# Nanobody design notes: a binder for the DsrE family protein of Weissella soli

The target is a DsrE family protein from Weissella soli, possibly one domain of it.

Target sequence: MDVIFHIDETIKWPTVLSNLKHMNEWYKQTGTTGTIELLINGEAVEQAMKASDVNFTEMIDRNIKIAVCQNSLDQRQIAKEDLKDAVSLVVPSGVVELAIKQQQGYSYIKP

Starting nanobody, numbered sequentially like the target: DVQLVESGGGLVQPGGSLRLSCAASESISGIDWLAWYRQGPGEQRELVAVIFRTGVIAYADSVKGRFTISRDNAKNMVYLLMSNLRPEDTAVYYCNRGEDAPWGQGTQVTVSS

Here is the predicted structure of the unmutated complex.
């Protein structure tokens, strides 16, 4: 089972982090395999910077794939070099990534 | 194990103000973020304000412009200043560092018409 979580507002980080933890725990408990991806766009990309105090360690430990929208970075003048090492990839457009993954059978979750 | 204790709730008229306090049992200076949540009658608990260790702040749309979150690391306190209160703000208010951390008893805010 493949899932893509979506965050675009800073206020949502506590809820998104909790939901990602619970989804990973359900995968482990049930023996479910597949990709858990988090797509970050909008203002939420600010927390993907190295300087940000939002801790990505639990997502790394749970092998969550972290994708960041390039358009959102450009709008905020954030360079790829300033992103946390935890970021798995930078996609050209967040909305296109969401559409592509849903066409591939990913379940879409926006907490 | 950090304990967070909420206080400052009460009965207030619409348009009134309250300041909620959250006292921590240990230092909060190293905690990545602290937040206020609320749960109205028959509703799910919702996050209303968050303050990050660096001082970045975010609010839910429903309280933006009326509520102010702050933290005092020296006193191990987090505050929520609520202004222009409305009946829909009636809820039990909780302070927490994550939805998976233990919840306190909360503090009741009642805005009566």
């Amino acid at each position: 089972m493949d899932v893509i979580f979506h965050i675009d507002e800073t206020i949502k980080w506590p809820t998104v982090l909790s939901n990602l933890k619970h989804m990973n725990e359900w995968y482990k408990q049930t023996g479910t395999t597949g990709t858990i991806e988090l797509l970050i766009n909008g203002e939420a990309v600010e927390q993907a910077m190295k300087a940000s105090d939002v801790n990505f360690t639990e997502m790394i430990d749970r092998n969550i794939k972290i994708a960041v929208c390039q358009n959102s970075l450009d709008q905020r003048q954030i360079a790829k070099e300033d992103l946390k090492d935890a970021v798995s990839l930078v996609v050209p457009s967040g909305v296109v990534e969401l559409a592509i993954k849903q066409q591939q059978g990913y379940s879409y979750i926006k907490p | 194990d950090v304990q967070l204790v909420e206080s400052g709730g009460g009965l207030v008229q619409p348009g009134g103000s309250l300041r909620l306090s959250c006292a921590a049992s240990e230092s909060i200076s190293g905690i990545d973020w602290l937040a206020w949540y609320r749960q109205g009658p028959g509703e799910q608990r919702e996050l209303v304000a968050v303050i990050f260790r660096t001082g970045v702040i975010a609010y839910a749309d429903s309280v933006k412009g009326r509520f102010t979150i702050s933290r005092d690391n020296a006193k191990n306190m987090v505050y929520l200043l609520m202004s222009n209160l409305r009946p829909e703000d009636t809820a039990v208010y909780y302070c927490n560092r994550g939805e998976d951390a233990p919840w306190g008893q909360g503090t009741q805010v009642t805005v009566s018409s």

Nothing here was measured in a laboratory: the structures and the effects on binding are all computational predictions, and whether any of these designs really binds is unknown.

## CDR2 along the target's D53 loop and T10/I11 helix

The first design carried the substitution V56L in CDR2 of the starting nanobody. V56 had no steady contact with the target, although its neighbors F52 and T54 both lay against the target's loop residue D53. Predicted binding was essentially unchanged, so the starting nanobody remained the baseline. In the model, L56 reached the target's Q47 and its backbone hydrogen-bonded to D53. Meanwhile F52 gained contact with the target's P14 but gave up D53. That exchange may be why the longer side chain brought no net benefit here.

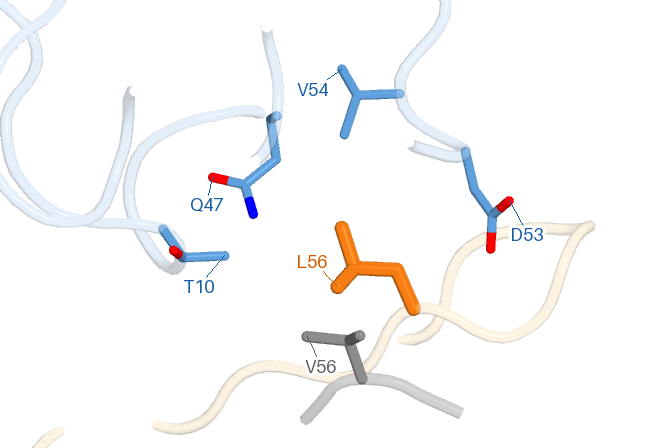
Close-up of V56L near target residues T10, Q47, D53 and V54, with the old side chain in gray, the new one in orange and the target's residues in blue. Only one of the repeated predictions is pictured each time, with dashes for its possible hydrogen bonds; the text goes by what most predictions agree on, which may be fewer bonds.

The next design returned to V56 and tested T54K, also in CDR2. T54 was closely engaged with the target's D53: its backbone and its side chain each formed a hydrogen bond there, and the side chain rested against the same residue. This design scored above the starting nanobody and became the new baseline. K54 kept the backbone hydrogen bond and the contact with D53, but the side-chain hydrogen bond was gone, and F52 no longer touched D53. The likely gain is one of charge, since lysine is positive and D53 is negative, although the model showed no distinct salt bridge between them.

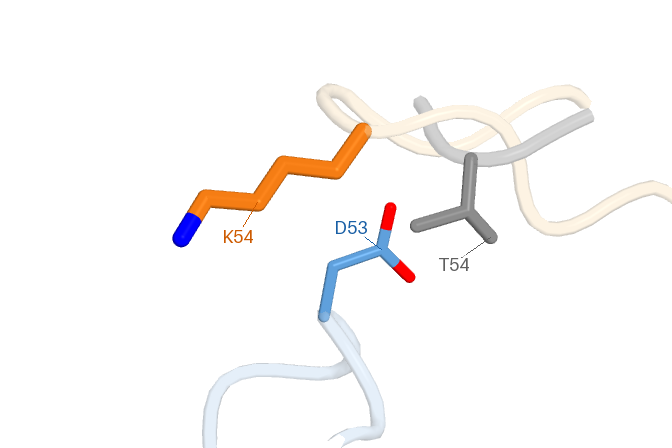
Close-up of T54K beside target residue D53.

With K54 in place, A58Y was tried at the far end of CDR2. A58 is a small residue that sat against T10 and I11 on a target helix. Predicted binding was greatly reduced, and the baseline was kept. The model did not settle on a reliable placement for this variant, so there are no new contacts to interpret. A plausible reason is size: tyrosine is far bulkier than alanine, and a residue already close to the helix may have had no room for it.

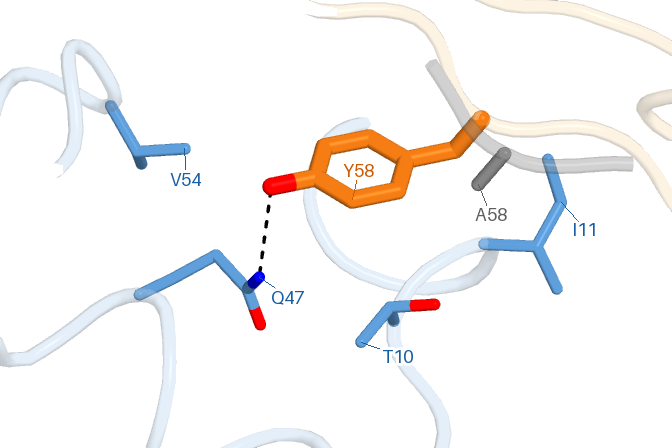
Close-up of A58Y near target residues T10, I11, Q47 and V54.

G55I replaced the glycine next to K54. G55 has no side chain to offer, and it met the target through its backbone, which hydrogen-bonded to D53. The design scored far below the baseline, which stayed as it was. Again the predicted position was too uncertain to read contacts from. Isoleucine adds a branched, bulky side chain where there had been none, and this probably interfered with the close approach of the backbone to D53.

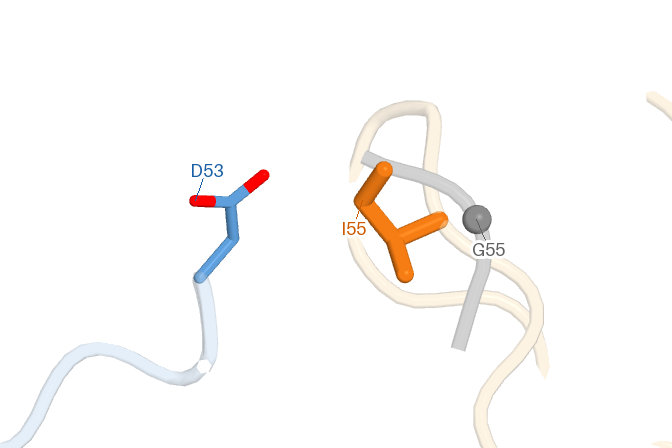
Close-up of G55I beside target residue D53.

Y59S changed a residue at the edge of CDR2. Y59 made only marginal contact with the target's I11. Predicted binding stayed about the same, and the baseline did not change. S59 had the same marginal contact with I11, and no other contact shifted. A large aromatic residue could be exchanged for a small polar one at little predicted cost, presumably because this position contributes little to the interface.

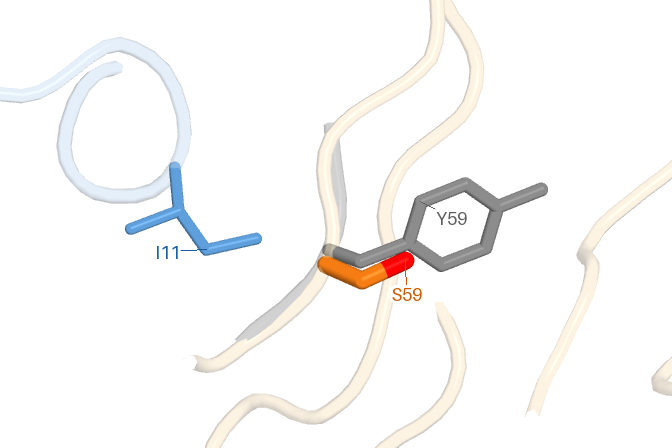
Close-up of Y59S beside target residue I11.

V56L was then tested again, this time on the baseline carrying K54. In this setting V56 did touch the target, lying against D53. Predicted binding was greatly improved, and L56 was carried forward. The leucine contacted T10, Q47 and D53, its backbone hydrogen-bonded to D53, and F52 regained its own contact with D53. Leucine's longer greasy side chain can cover more of the target than valine's. The same substitution had made no difference beside T54, so its value appears to depend on its surroundings, and the contacts do not fully explain why.

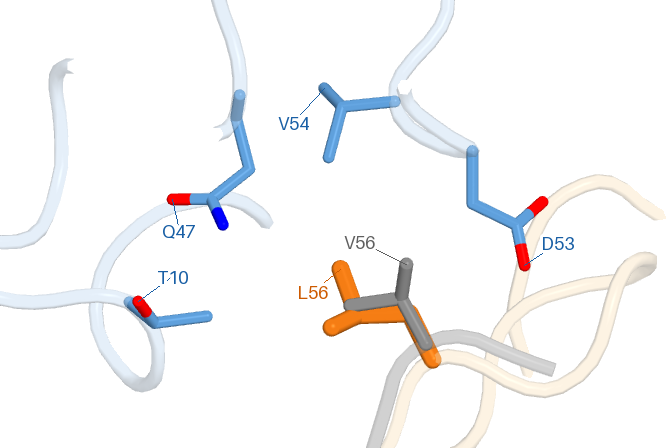
Close-up of V56L near target residues T10, Q47, D53 and V54, in the design that also carries K54.

## CDR1 at P14, with CDR2 and CDR3 on either side

Attention now moved to CDR1, with W33V. W33 lay against P14 on a target helix, a common pairing of an aromatic ring with a proline. The design scored far below the baseline, so W33 was retained. V33 still touched P14, and CDR3 even gained two hydrogen bonds, from E99 to the target's T15 and from D100 to its S18, while D100 lost its packing against H22. The added bonds evidently did not compensate. Valine is smaller and has no aromatic ring, so it probably made a poorer partner for the proline.

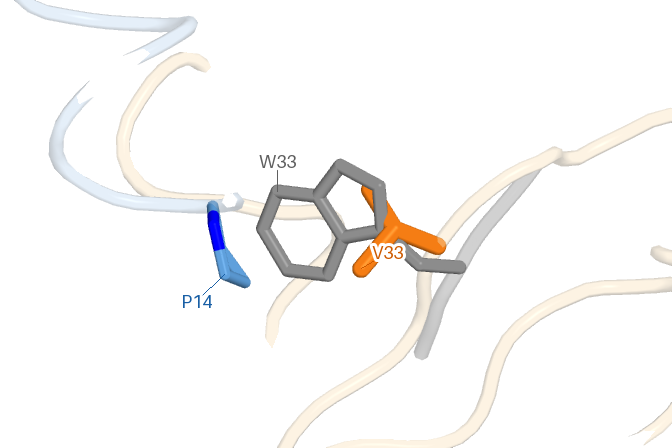
Close-up of W33V beside target residue P14.

G55E returned to the CDR2 glycine, whose backbone was hydrogen-bonded to the target's D53. Predicted binding fell sharply, and G55 stayed. E55 brought a negative charge close to the negative D53, and the backbone hydrogen bonds to D53 from positions 54 and 55 were both lost. L47 and F52 also let go of P14. There were new contacts elsewhere, from W33 to the target's W13 and V54 and from V50 to I11. Repulsion between like charges is the simplest explanation, with the loss of glycine's compactness as a possible second cause.

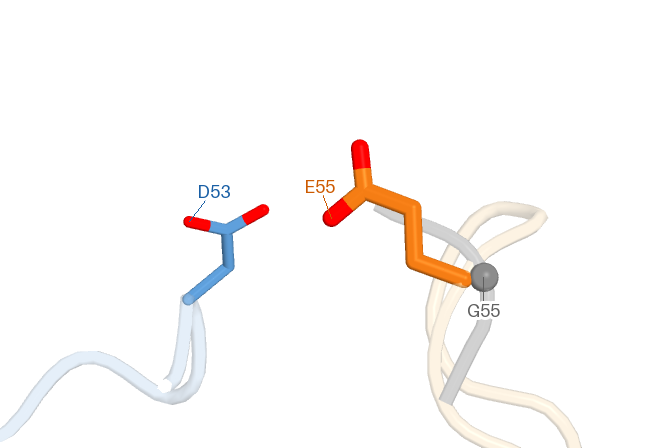
Close-up of G55E beside target residue D53.

A101G altered CDR3 at a residue with no steady contact with the target. Predicted binding was about the same as before, and the baseline was left alone. G101 made no steady contact either, though nearby E99 now touched T15 and hydrogen-bonded to it. Removing a single methyl group from a residue that does not face the target would be expected to matter little, and the extra contact at E99 did not visibly change the result.

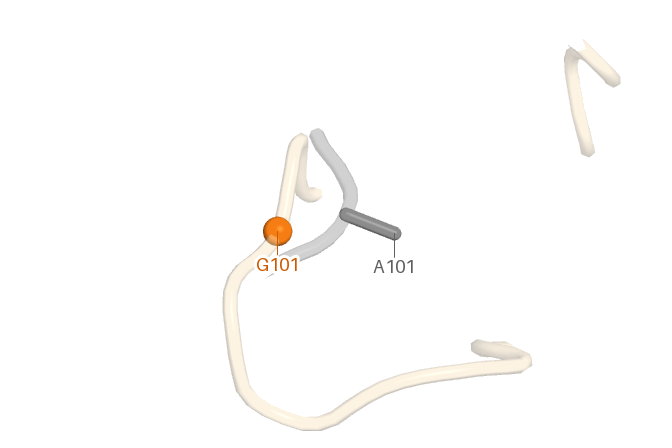
Close-up of A101G, with no target residue close enough to be drawn.

W33F was the next change in CDR1, at the tryptophan resting against P14. This design scored above the baseline and replaced it, so F33 now joined K54 and L56. F33 kept the contact with P14, and CDR3 gained hydrogen bonds from E99 to T15 and from D100 to S18. The same two bonds had appeared with valine at this position, where predicted binding dropped, so they cannot account for the gain by themselves. Phenylalanine keeps an aromatic ring against the proline in a smaller form than tryptophan, which may suit the space better.

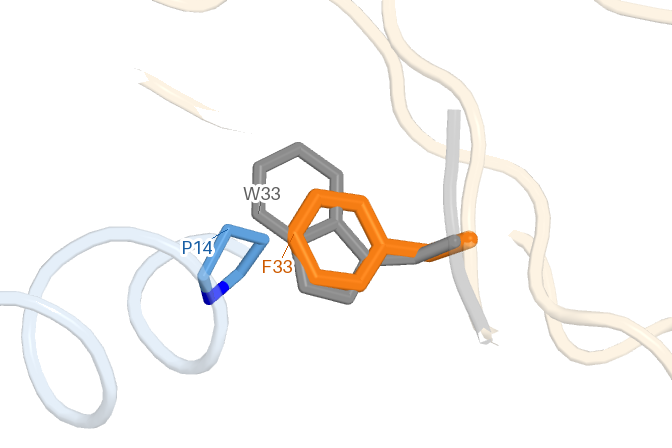
Close-up of W33F beside target residue P14.

## The CDR2 core around P14, D53 and V54

F52N was made at the center of CDR2. F52 spanned three target residues, touching P14, D53 and V54. Predicted binding was greatly reduced, and F52 was kept. The side chain of N52 hydrogen-bonded to the backbone of D53, but the contacts made by the phenylalanine disappeared. L47 also lost P14, and the backbones of K54 and G55 lost their hydrogen bonds to D53. New contacts from F33 to the target's L17 and from V50 to I11 did not make up for this. A small polar side chain probably cannot replace the broad greasy surface of phenylalanine.

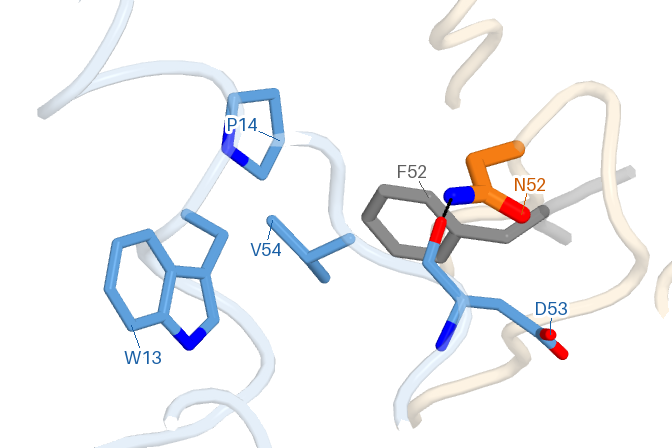
Close-up of F52N near target residues W13, P14, D53 and V54.

F52I put a branched hydrophobic residue in the same place, again in exchange for the ring touching P14, D53 and V54. The design scored far below the baseline, which was unchanged. No dependable arrangement of this variant on the target emerged, so its contacts cannot be compared. Isoleucine is hydrophobic too, which suggests that greasiness alone is not enough here and that the size or flatness of the ring matters.

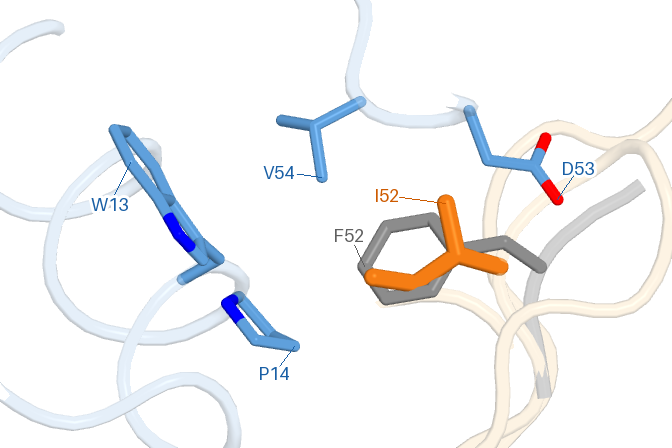
Close-up of F52I, laid onto the earlier design's pose, near target residues W13, P14, D53 and V54.

F52L tried the unbranched-at-the-base alternative, leucine, against the same three target residues. Predicted binding was again much weaker than the baseline's, and F52 remained. Here too the modelled placement was unreliable. Leucine is flexible and hydrophobic but not aromatic, so the inference is the same: the lost ring is the likeliest cause.

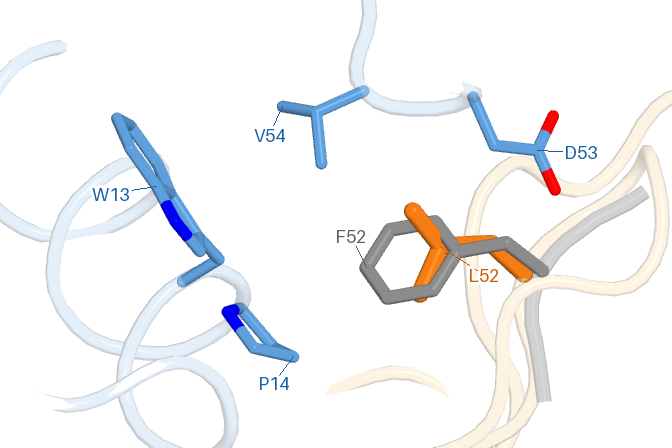
Close-up of F52L near target residues W13, P14, D53 and V54.

A58L revisited the alanine that sat against T10 and I11. This substitution was predicted to hurt binding badly, and A58 was retained. L58 touched the same two residues, yet contacts around it were lost: F52 left P14, L56 left T10, and the backbone of K54 no longer hydrogen-bonded to D53. The larger side chain seems to have taken up room that its neighbors needed.

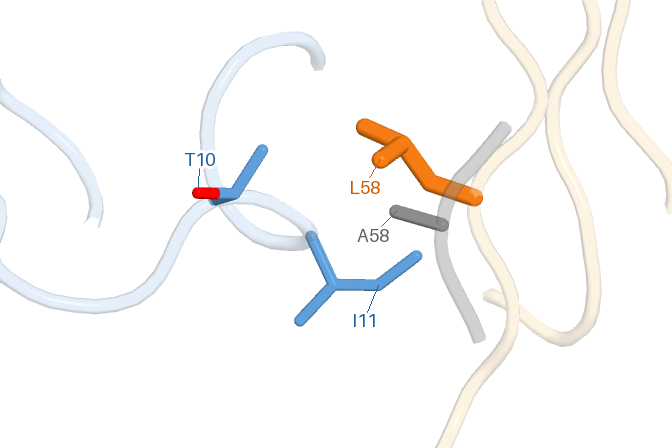
Close-up of A58L near target residues T10 and I11.

K54S tested the lysine beside D53, whose side chain lay against that residue while its backbone hydrogen-bonded to it. The design scored far below the baseline, and K54 stayed. S54 still touched D53, but the backbone hydrogen bonds to D53 from positions 54, 55 and 56 were all missing, and F52 lost D53 as well. V50 picked up I11. Serine is short and uncharged, so losing the positive charge next to D53 is a reasonable explanation, in keeping with the earlier gain from threonine to lysine.

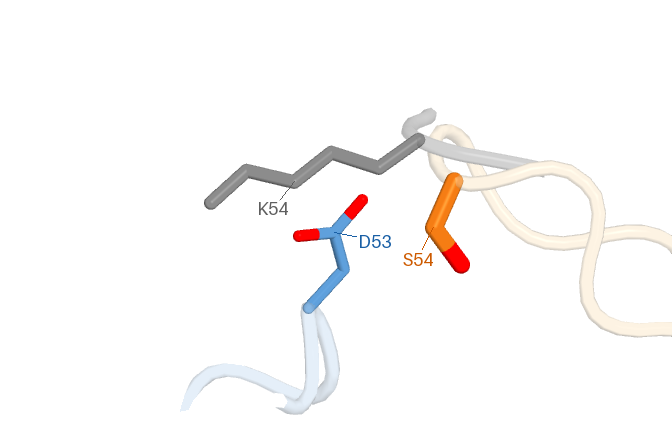
Close-up of K54S beside target residue D53.

## CDR1 and CDR2 at the edges of the loop and helix

D32Y changed the CDR1 residue next to F33. D32 had only a glancing contact with the target's N55. Predicted binding was reduced, and the baseline held. On paper the new contacts looked favorable: Y32 hydrogen-bonded to the target's E58 and lay against E58 and M59, while F33 also reached M59. No contact was recorded as lost, so the contacts do not explain the decline.

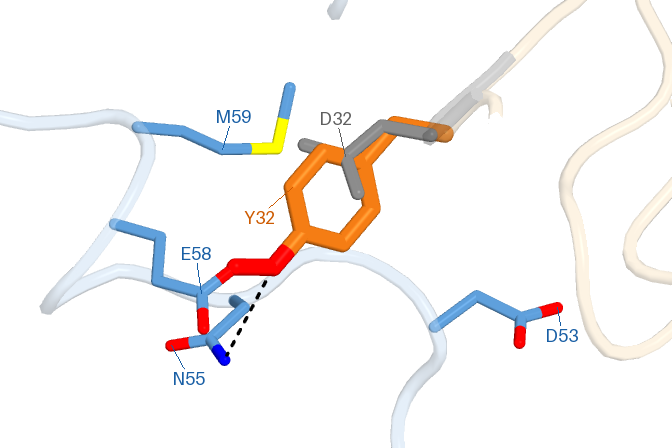
Close-up of D32Y near target residues D53, N55, E58 and M59.

A58V offered a more modest enlargement of the alanine at T10 and I11. It too scored below the baseline, though not by the wide margin seen with leucine or tyrosine, and A58 was kept. V58 held on to T10 and I11, but V50 lost P14, and L56 lost both T10 and Q47. Even a small increase in bulk appears to disturb the neighboring contacts.

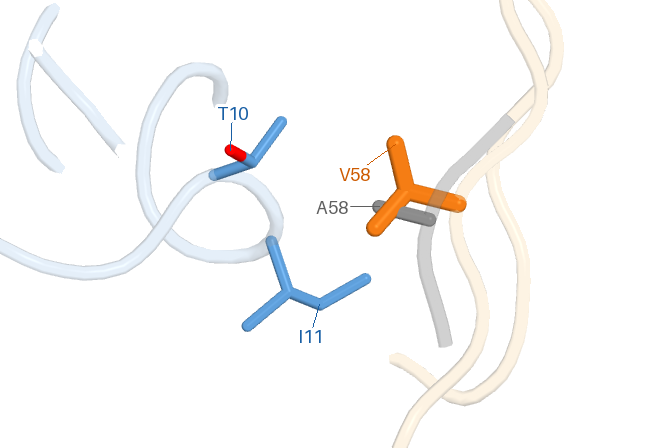
Close-up of A58V near target residues T10 and I11.

F52V placed a short, branched hydrophobic residue where the phenylalanine met P14, D53 and V54. Predicted binding was greatly reduced, and the baseline was not replaced. The model gave no trustworthy position for the variant. Valine has neither the reach nor the aromatic ring of phenylalanine, which probably left this part of the target poorly covered.

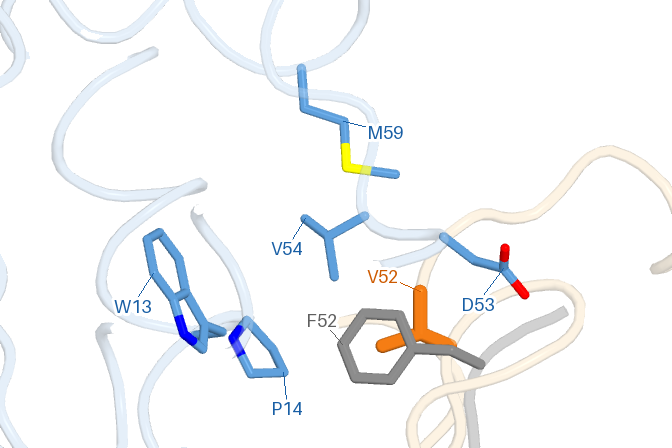
Close-up of F52V near target residues W13, P14, D53, V54 and M59.

The best design overall was therefore the one carrying W33F/T54K/V56L, with predicted binding far better than that of the starting nanobody.

Final nanobody: DVQLVESGGGLVQPGGSLRLSCAASESISGIDFLAWYRQGPGEQRELVAVIFRKGLIAYADSVKGRFTISRDNAKNMVYLLMSNLRPEDTAVYYCNRGEDAPWGQGTQVTVSS

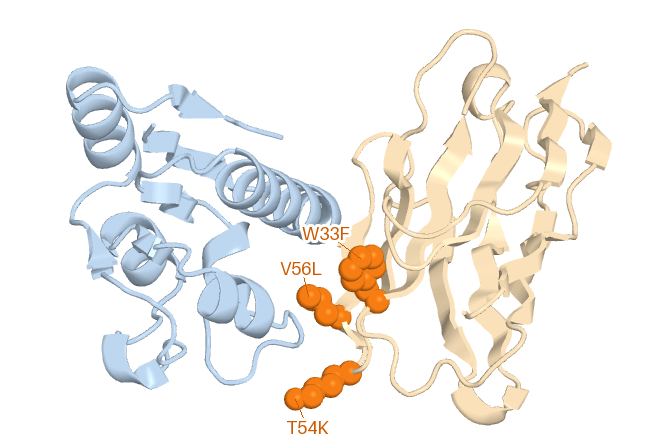
The whole final complex, with the target in pale blue, the binder in pale orange and the side chains that differ from the start as orange spheres.

## What this target wants from a binder

The predictions favor a CDR2 that fits closely between the target's D53 loop and its T10/I11 helix. At position 52 they favor phenylalanine, which covers P14, D53 and V54; asparagine, isoleucine, leucine and valine all scored far lower. At position 54 a positive charge beside the acidic D53 is favored, with lysine ahead of both threonine and serine. Position 55 is best left as glycine, since both a bulky side chain and a negative one were expected to hurt. Position 58 should stay small: valine, leucine and tyrosine were all worse than alanine.

Leucine at position 56 is favored with more caution. It helped greatly beside K54 but made no difference beside T54, so it is best treated as part of a combination. In CDR1, position 33 calls for an aromatic side chain against P14, with phenylalanine ahead of tryptophan and valine far behind. Tyrosine at position 32 is best avoided, even though the reason is unclear.

Other contacts in the final model were never tested by substitution. L47 and V50 supply greasy contact around I11 and P14. In CDR3, E99 hydrogen-bonds to T15, while D100 hydrogen-bonds to S18 and H22 and forms a salt bridge with K21, so acidic residues look suitable there. The binder's D61 lies near the target's E9, a pairing of like charges that might be worth relieving. Positions 59 and 101 tolerated the one change tried at each, which suggests some freedom there.

The broader lesson is that a new contact is not a gain in itself. Several substitutions added hydrogen bonds or packing and still scored lower, often when neighboring residues lost their hold on D53 or P14. For this target, the predictions favor protecting that shared set of contacts before adding to it.